The target was YybR, a putative bacterial transcriptional regulator of the helix-turn-helix type. The site combined helices rich in arginine and lysine with a hydrophobic patch formed by strands and a loop.

Target sequence: MQAEYDVYEDKCPTRMVLDRLADKWSVLILDRLDNEAVRFNQLRRDIKGVSQKVLSQTLKKLERDGLISRTVFATVPVTVEYALTPLGKTLTDCVSELAHWAERNMDEVLAAQKSYDKTLD

The starting minibinder, 79 residues long: GYKIFVDVDKEFNEKLNMDVVVVQIEVDDENGNSAYLSYTYTDKGLKSIEYDDGLELSDDDLQYLKDYAKSVKDEFLAQ

Predicted complex (target, then binder):
């Protein structure tokens, strides 16, 4: 049995996963790795706006969390690909549902923002 | 010691409005720190270097990596 976890405890380690979900670069990487392994340059191209440094740092965090794997190929020169682990796939499925919610509800969110901003006048 | 990993691709560069070759080099030290260098080549040679300093690479190291990137680009284009 795993230890009992409670996200409402301020020191609960499960809050780290919530921190990853709050990090847009982590979310975009997980989504892009859905269904295929990808090389670093392709990730950098596909994730518009990410710097090389931020991409590399985020990949290391996700690998440390066990959400992605880094596979080294004995090519000349040596190359690397990134892919979701089975654990990473389960989290990515959750992320996809959040993205779907945003796409369905964005008009309502924008309307609320406009209404709020009008009250600040 | 350092471990070196390379990715090389041809890609369309929107700022330059042309195809370029990008050689990306990752340098890892023994402590888990990394430096990332991207070398962008056009048909006129090396156009730019982007360097994210996760390591304190010496000028000699940087020159070695620059020469290495050129060799990788040349081999890639010869295929």
């Amino acid at each position: 049995m795993q230890a009992e976890y409670d996200v409402y405890e301020d020191k609960c380690p499960t809050r780290m996963v919530l921190d990853r979900l709050a990090d847009k670069w982590s979310v975009l990487i997980l989504d892009r790795l859905d269904n295929e392994a990808v090389r670093f340059n392709q990730l950098r191209r596909d994730i518009k706006g990410v710097s090389q440094k931020v991409l590399s740092q985020t990949l290391k965090k996700l690998e440390r969390d066990g959400l992605i794997s880094r596979t080294v190929f004995a090519t000349v020169p040596v190359t690397v690909e990134y892919a979701l682990t089975p654990l990473g796939k389960t989290l990515t499925d959750c992320v996809s549902e959040l993205a779907h919610w945003a796409e369905r509800n964005m008009d309502e969110v924008l309307a609320a923002q406009k209404s709020y901003d009008k009250t600040l006048d | 010691g350092y471990k070196i990993f390379v990715d090389v691709d041809k890609e369309f560069n929107e700022k330059l409005n042309m195809d370029v070759v990008v050689v990306q080099i990752e340098v890892d030290d023994e402590n888990g720190n990394s430096a990332y260098l991207s070398y962008t080549y056009t048909d006129k040679g090396l156009k730019s270097i982007e360097y994210d300093d996760g390591l304190e690479l010496s000028d000699d190291d940087l020159q070695y990596l620059k020469d290495y990137a050129k060799s990788v680009k040349d081999e890639f284009l010869a295929q």

The binder's first strand lay against the target's Val72, Pro77, Val78 and Val80 and continued toward its Arg39, Arg44 and Arg45. The other strands faced target residues including Phe40, Gln52 and Arg70.

All structures and binding effects described here were computed, not measured. Each round introduced mutations into the template, meaning the best design so far, and was judged against it.

## Round 1

We begin with D7Y/V8Q. Binder Asp7 formed a salt bridge with target Arg39 and hydrogen-bonded to target Asn41, while binder Val8 bonded to Arg39 through its backbone. Predicted binding was weaker. The variant could not be placed reliably, but losing the acid beside an arginine was a plausible cause.

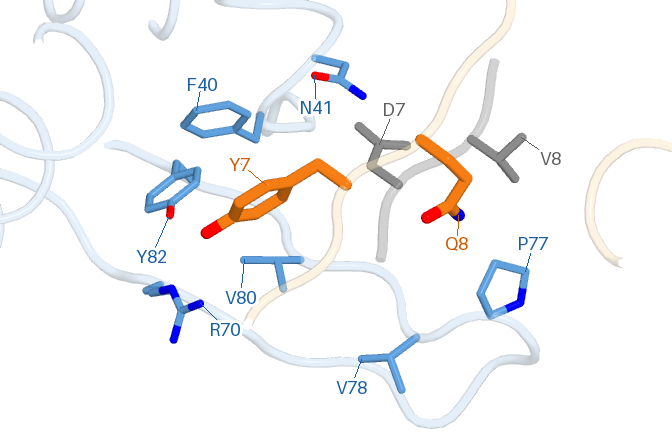
D7Y/V8Q, with old side chains in gray, new ones in orange, and target residues including Phe40, Asn41 and Val80 in blue. Dashes in these pictures mark polar contacts in a single prediction; the text goes by what most predictions agree on, which may be fewer bonds.

## Round 2

F5N/E11D changed binder Phe5, which rested on the target's valine patch, and binder Glu11, which paired with target Arg44 and Arg45. Predicted affinity decreased sharply, and no dependable pose emerged. Asparagine probably suited the valines poorly, and the shorter aspartate may have struggled to reach the arginines.

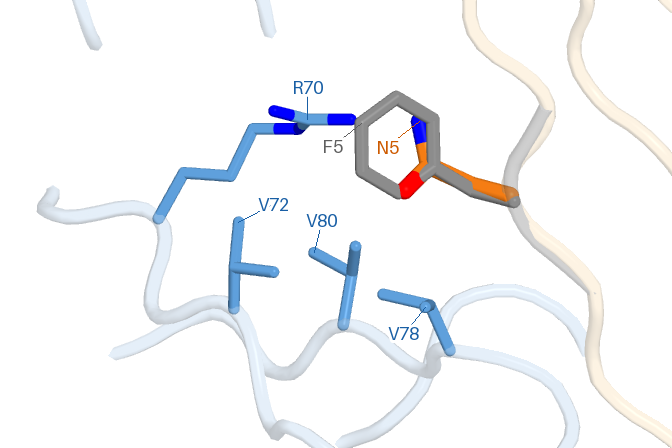
F5N, laid onto the template's pose, with target Arg70, Val72, Val78 and Val80.

## Round 3

Next came V6W/E50S. Binder Val6 touched target Pro77 and shared a backbone hydrogen bond with target Val78; binder Glu50 only grazed target Gln52. The modelled interaction got weaker. With the geometry uncertain, crowding of the target's loop by tryptophan was only a possible explanation.

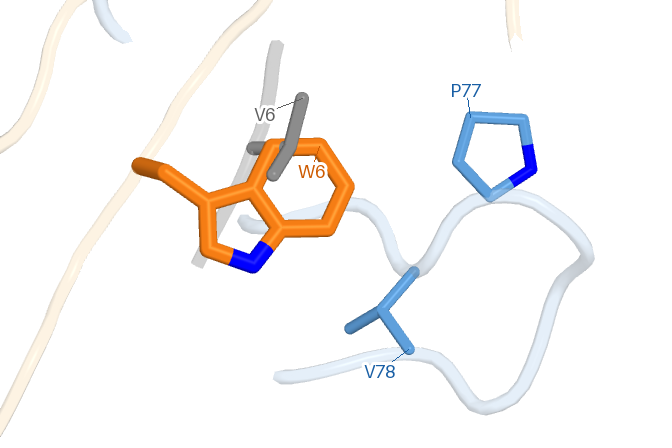
V6W beside target Pro77 and Val78.

## Round 4

D7K/D9N replaced two binder acids: Asp7, paired with target Arg39, and Asp9, paired with target Arg39 and Arg45. This variant was predicted to bind far more weakly. Its contacts were unresolved, but reversing one charge and removing another likely spoiled the attraction to this basic surface.

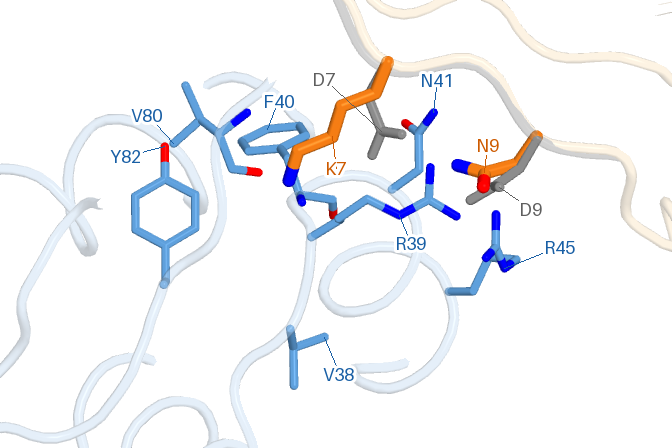
D7K/D9N, laid onto the template's pose, near target Arg39, Asn41 and Arg45.

## Round 5

V6I/V22E enlarged binder Val6, next to target Pro77, and put a charge in place of binder Val22, which brushed target Asn41 and Arg44. Predicted affinity decreased. No trustworthy pose showed why, though space at position 6 may have been limited.

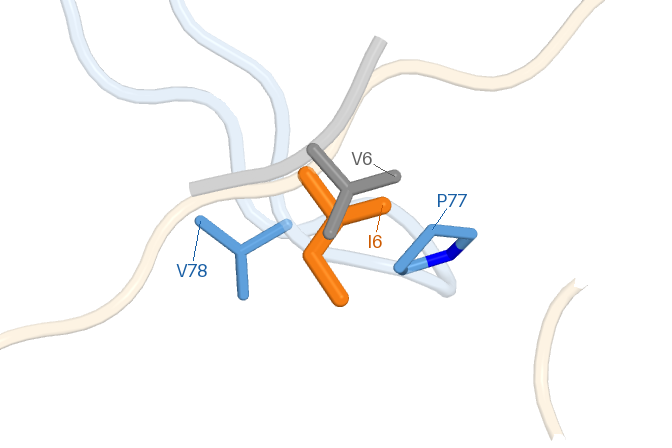
V6I with target Pro77 and Val78.

## Round 6

Q24N/K47Y shortened binder Gln24, which leaned on target Phe40, and replaced binder Lys47, which had no lasting target contact. The result was weaker predicted binding, without a settled pose. Asparagine was perhaps too short to cover the phenylalanine.

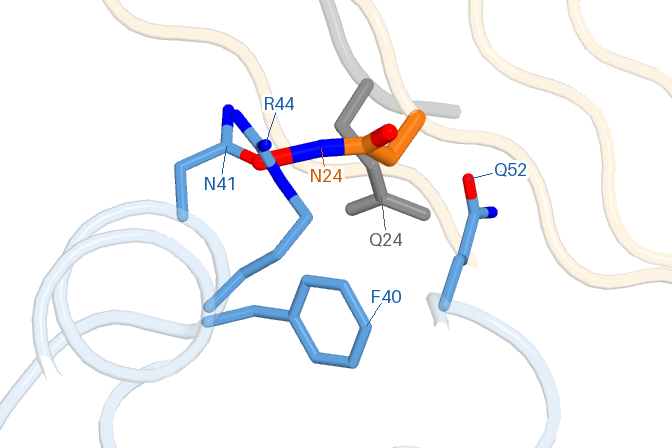
Q24N near target Phe40, Asn41, Arg44 and Gln52.

## Round 7

F5M/Y36Q removed two binder rings: Phe5, on the valine patch, and Tyr36, against target Gln52 and Ser56. Predicted binding was essentially unchanged, so the starting design remained the template.

Binder Met5 still touched target Val78 and Val80, though not Val72. Binder Gln36 kept the tyrosine's contacts, while binder Ser38 lost its hydrogen bond to target Gln52. A flexible hydrophobic chain could apparently stand in for phenylalanine, at least in this pairing.

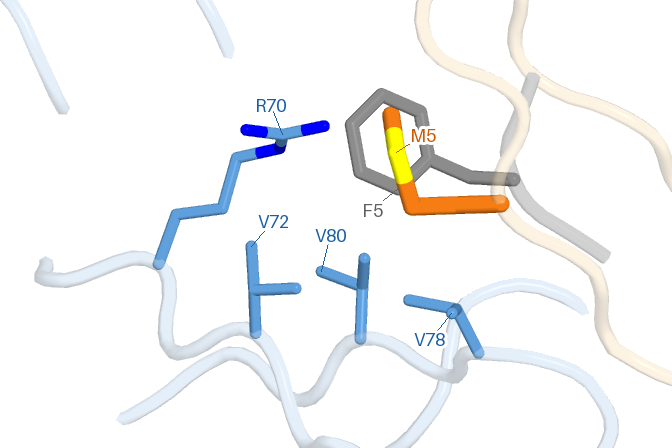
F5M with target Arg70, Val72, Val78 and Val80.

## Round 8

D7N/L37H neutralized binder Asp7, the partner of target Arg39, and changed binder Leu37, which scarcely reached target Gln52. The modelled interaction got much weaker, and the placement was unreliable. Asparagine nearly matches aspartate in shape, so lost charge was a likely cause, although the histidine could have contributed.

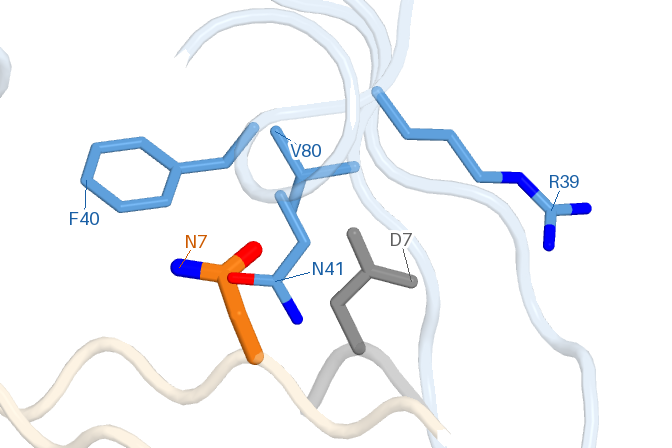
D7N among target Arg39, Phe40, Asn41 and Val80.

## Round 9

Y36N/D52N altered binder Tyr36, which lay against target Gln52 and Ser56, and binder Asp52, which touched target Lys53. Predicted affinity increased, and this variant became the template.

Binder Asn36 kept its backbone bond to target Gln52 and its contact with Ser56. Binder Asn52 stayed against target Lys53 and added a hydrogen bond to Ser56. Elsewhere, binder Asp7 bonded to the backbone of target Phe40, and the backbone of binder Val22 to target Asn41, although binder Ser38 lost its bond to Gln52. Small amides seemed to suit this polar helix, but neither mutation was tested alone.

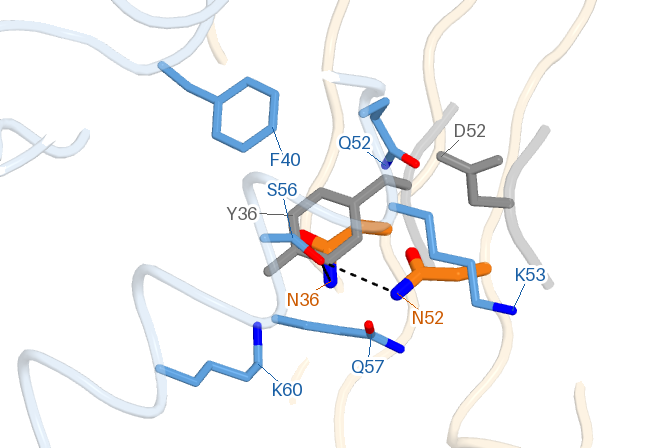
Y36N/D52N facing target Gln52, Lys53, Ser56 and Lys60.

## Round 10

E11R/V22L changed binder Glu11, salt-bridged to target Arg44 and Arg45, and binder Val22, whose backbone now bonded to target Asn41. Predicted binding was far weaker. There was no reliable pose to inspect, but an arginine facing other arginines would probably be repelled.

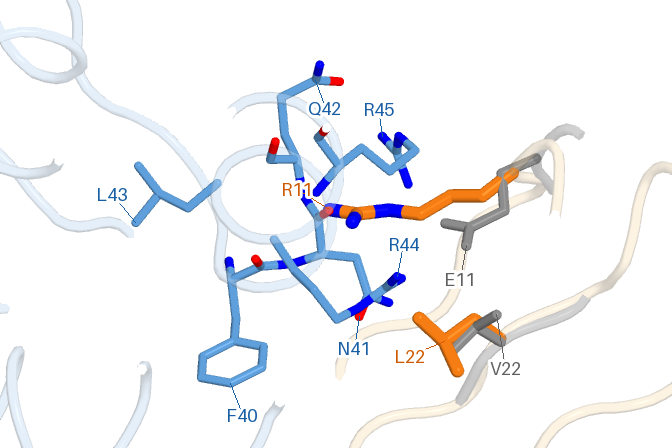
E11R/V22L, laid onto the template's pose, near target Asn41, Arg44 and Arg45.

## Round 11

V6A/Q24Y trimmed binder Val6, beside target Pro77, and enlarged binder Gln24, on target Phe40. The variant was predicted to bind much more tightly, and both mutations joined the template.

Binder Ala6 preserved the proline contact and the backbone bond to target Val78, while binder Tyr24 spanned target Phe40 and Gln52. That glutamine also gained packing from binder Asn36 and hydrogen bonds from binder Ser38 and Asn52. In exchange, target Ser56 lost its packing with Asn36 and its bond to Asn52. The ring plausibly filled space between Phe40 and Gln52 while alanine eased the fit at the loop, though their shares could not be separated.

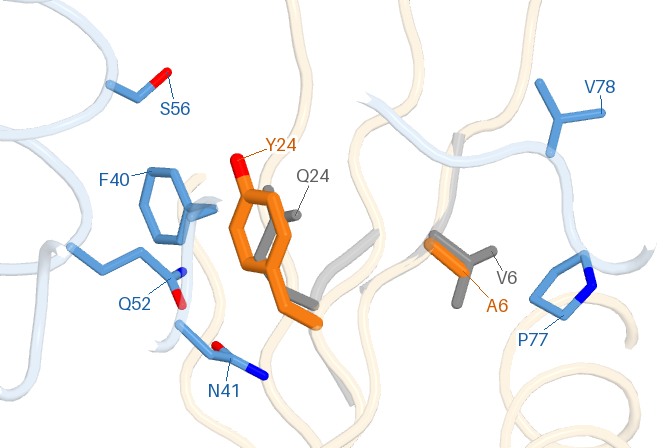
V6A/Q24Y with target Phe40, Gln52, Pro77 and Val78.

## Round 12

F5L/S34D replaced binder Phe5, now touching target Arg70 as well as the valines, and binder Ser34, hydrogen-bonded to target Lys60. Predicted affinity decreased greatly. Binder Asp34 made a salt bridge with that lysine, but binder Leu5 reached only target Val78. The new charge pair apparently could not repay the lost hydrophobic coverage.

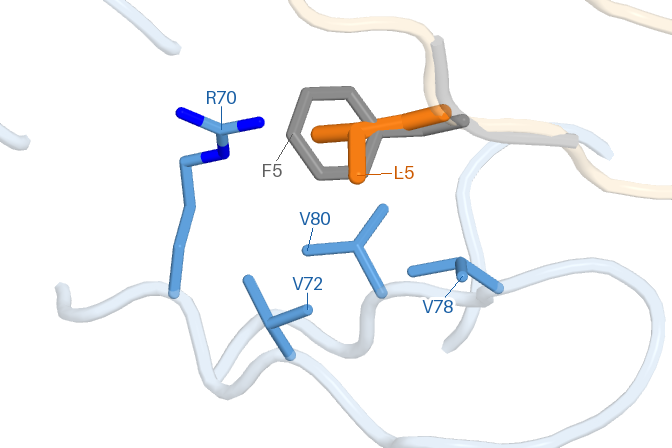
F5L beside target Arg70, Val72, Val78 and Val80.

## Round 13

Y24Q/N36Y restored two starting residues. Binder Tyr24 had covered target Phe40 and Gln52, and binder Asn36 had hydrogen-bonded to target Gln52 and Ser56. The modelled interaction became much weaker.

The restored residues touched the same neighbours, but hydrogen bonds disappeared between binder position 36 and target Ser56, and between binder Asn52 and target Gln52. Since binder Ala6 and Asn52 were still present, Tyr24, Asn36 or both evidently mattered to the earlier gains.

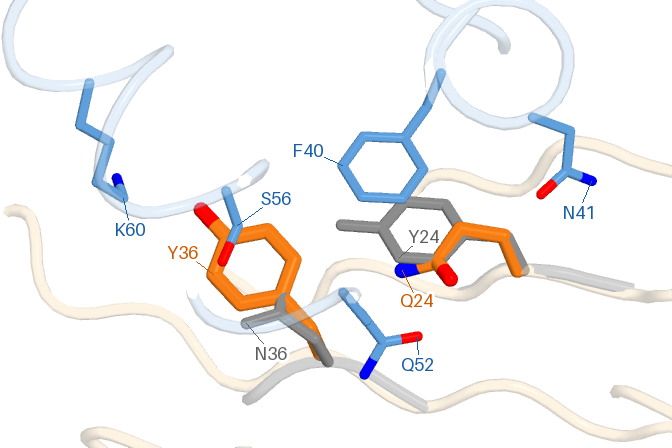
Y24Q/N36Y near target Phe40, Gln52 and Ser56.

## Round 14

F5S/D7F put a small polar residue where binder Phe5 covered the target's valines, and a ring where binder Asp7 engaged target Arg39 and Asn41. Much weaker binding was predicted, with no clear placement. Each mutation probably offered the opposite of the chemistry its surroundings favored.

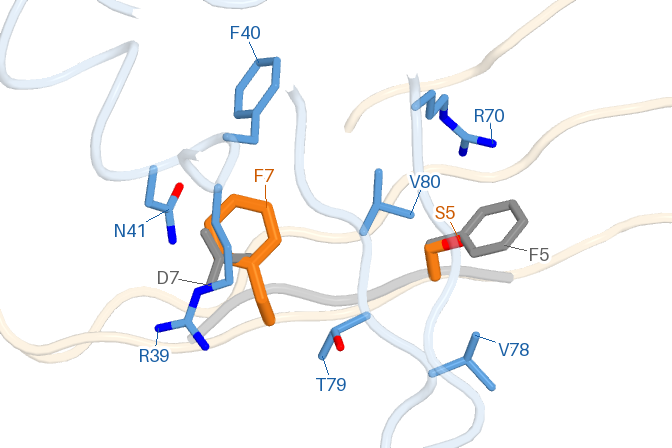
F5S/D7F, laid onto the template's pose, with target Arg39, Asn41, Val78 and Val80.

## Round 15

F5E/D7L revisited those binder positions, placing an acid at the target's valine patch and a hydrophobic chain by its Arg39. Predicted affinity decreased steeply, and the contacts could not be assigned. Net charge was unchanged, which suggested that the acid's location mattered.

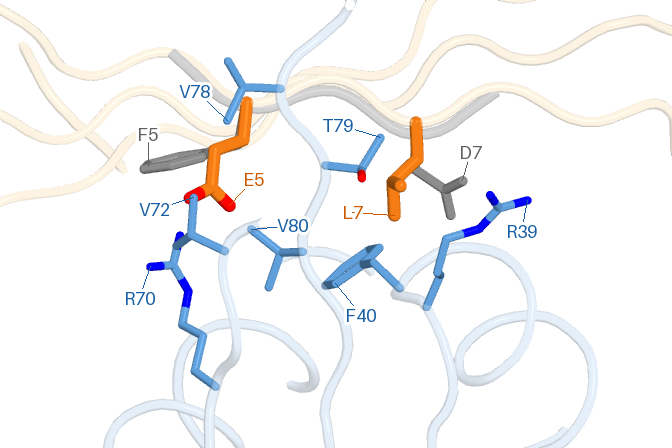
F5E/D7L, laid onto the template's pose, with target Arg39, Arg70, Val72 and Val80.

## Round 16

A6I/Y24W enlarged binder Ala6, at target Pro77 and Val78, and binder Tyr24, on target Phe40 and Gln52. The design was predicted to bind far more weakly.

Binder Trp24 kept the tyrosine's partners, but binder Ile6 lost the proline contact and the backbone bond, and binder Phe5 slipped off target Val78. New hydrogen bonds elsewhere, including one from binder Val8 to target Arg39, did not compensate. Isoleucine may have pushed the strand away from the loop, though tryptophan could also have shifted the fit.

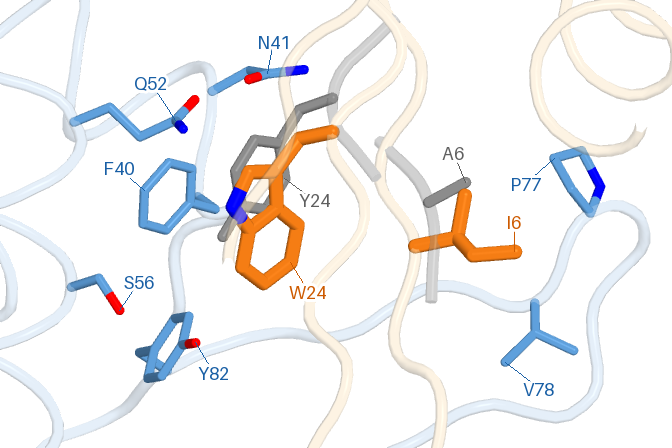
A6I/Y24W with target Phe40, Gln52, Pro77 and Val78.

## Round 17

F5N/A6V changed binder Phe5 and Ala6, which together held the target's valine patch and Pro77. The modelled interaction got far weaker. The binder adopted a different pose, in which neither new residue kept a consistent target contact, probably because the hydrophobic anchor was gone.

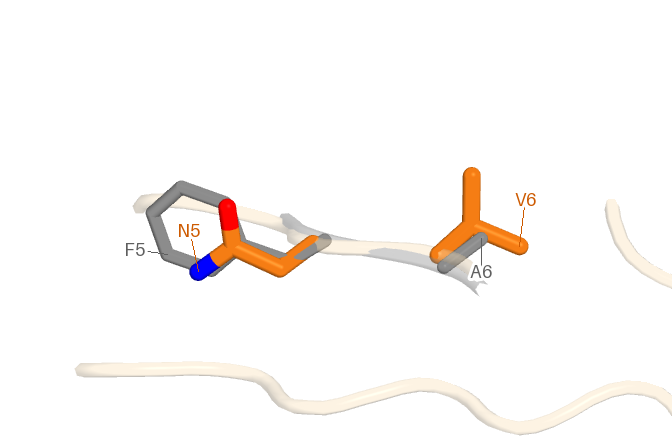
F5N/A6V, with the old binder laid onto the new pose and no target residue near enough to draw.

## The final design

The best design came from round 11 and carried V6A/Q24Y/Y36N/D52N. Its predicted binding was far stronger than the starting design's, and its interface was modelled with confidence.

Final sequence: GYKIFADVDKEFNEKLNMDVVVVYIEVDDENGNSANLSYTYTDKGLKSIEYNDGLELSDDDLQYLKDYAKSVKDEFLAQ

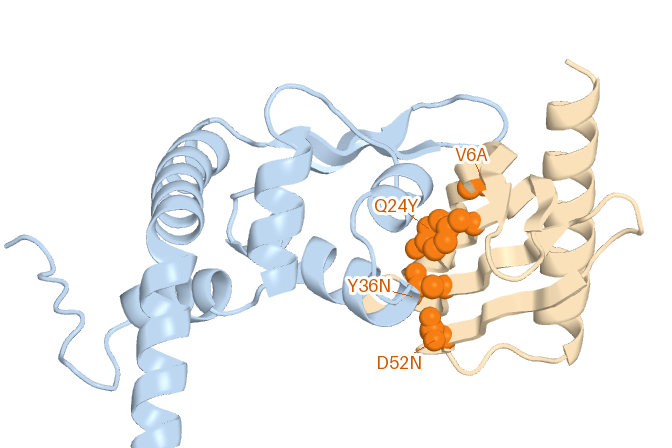
The final complex, with the target in pale blue, the binder in pale orange and the mutated side chains as orange spheres.

So what did this target want from a binder? Mutations came in pairs, so individual preferences remained inferences. On the first strand, the predictions favored a broad hydrophobic side chain at position 5, with phenylalanine retained and methionine tolerated once. They favored a small residue at position 6, its backbone bonded to target Val78, and acids at 7, 9 and 11 facing target Arg39, Arg44 and Arg45.

Across the sheet, they favored tyrosine at binder position 24, against target Phe40 and Gln52, and small neutral amides at 36 and 52. Binder Glu26 and Asp28 paired with target Lys60 and Arg70 but were never varied. The changes to avoid, by these predictions, were removing or reversing the first strand's negative charges, adding bulk at position 6, and putting a polar or short-reaching side chain at position 5.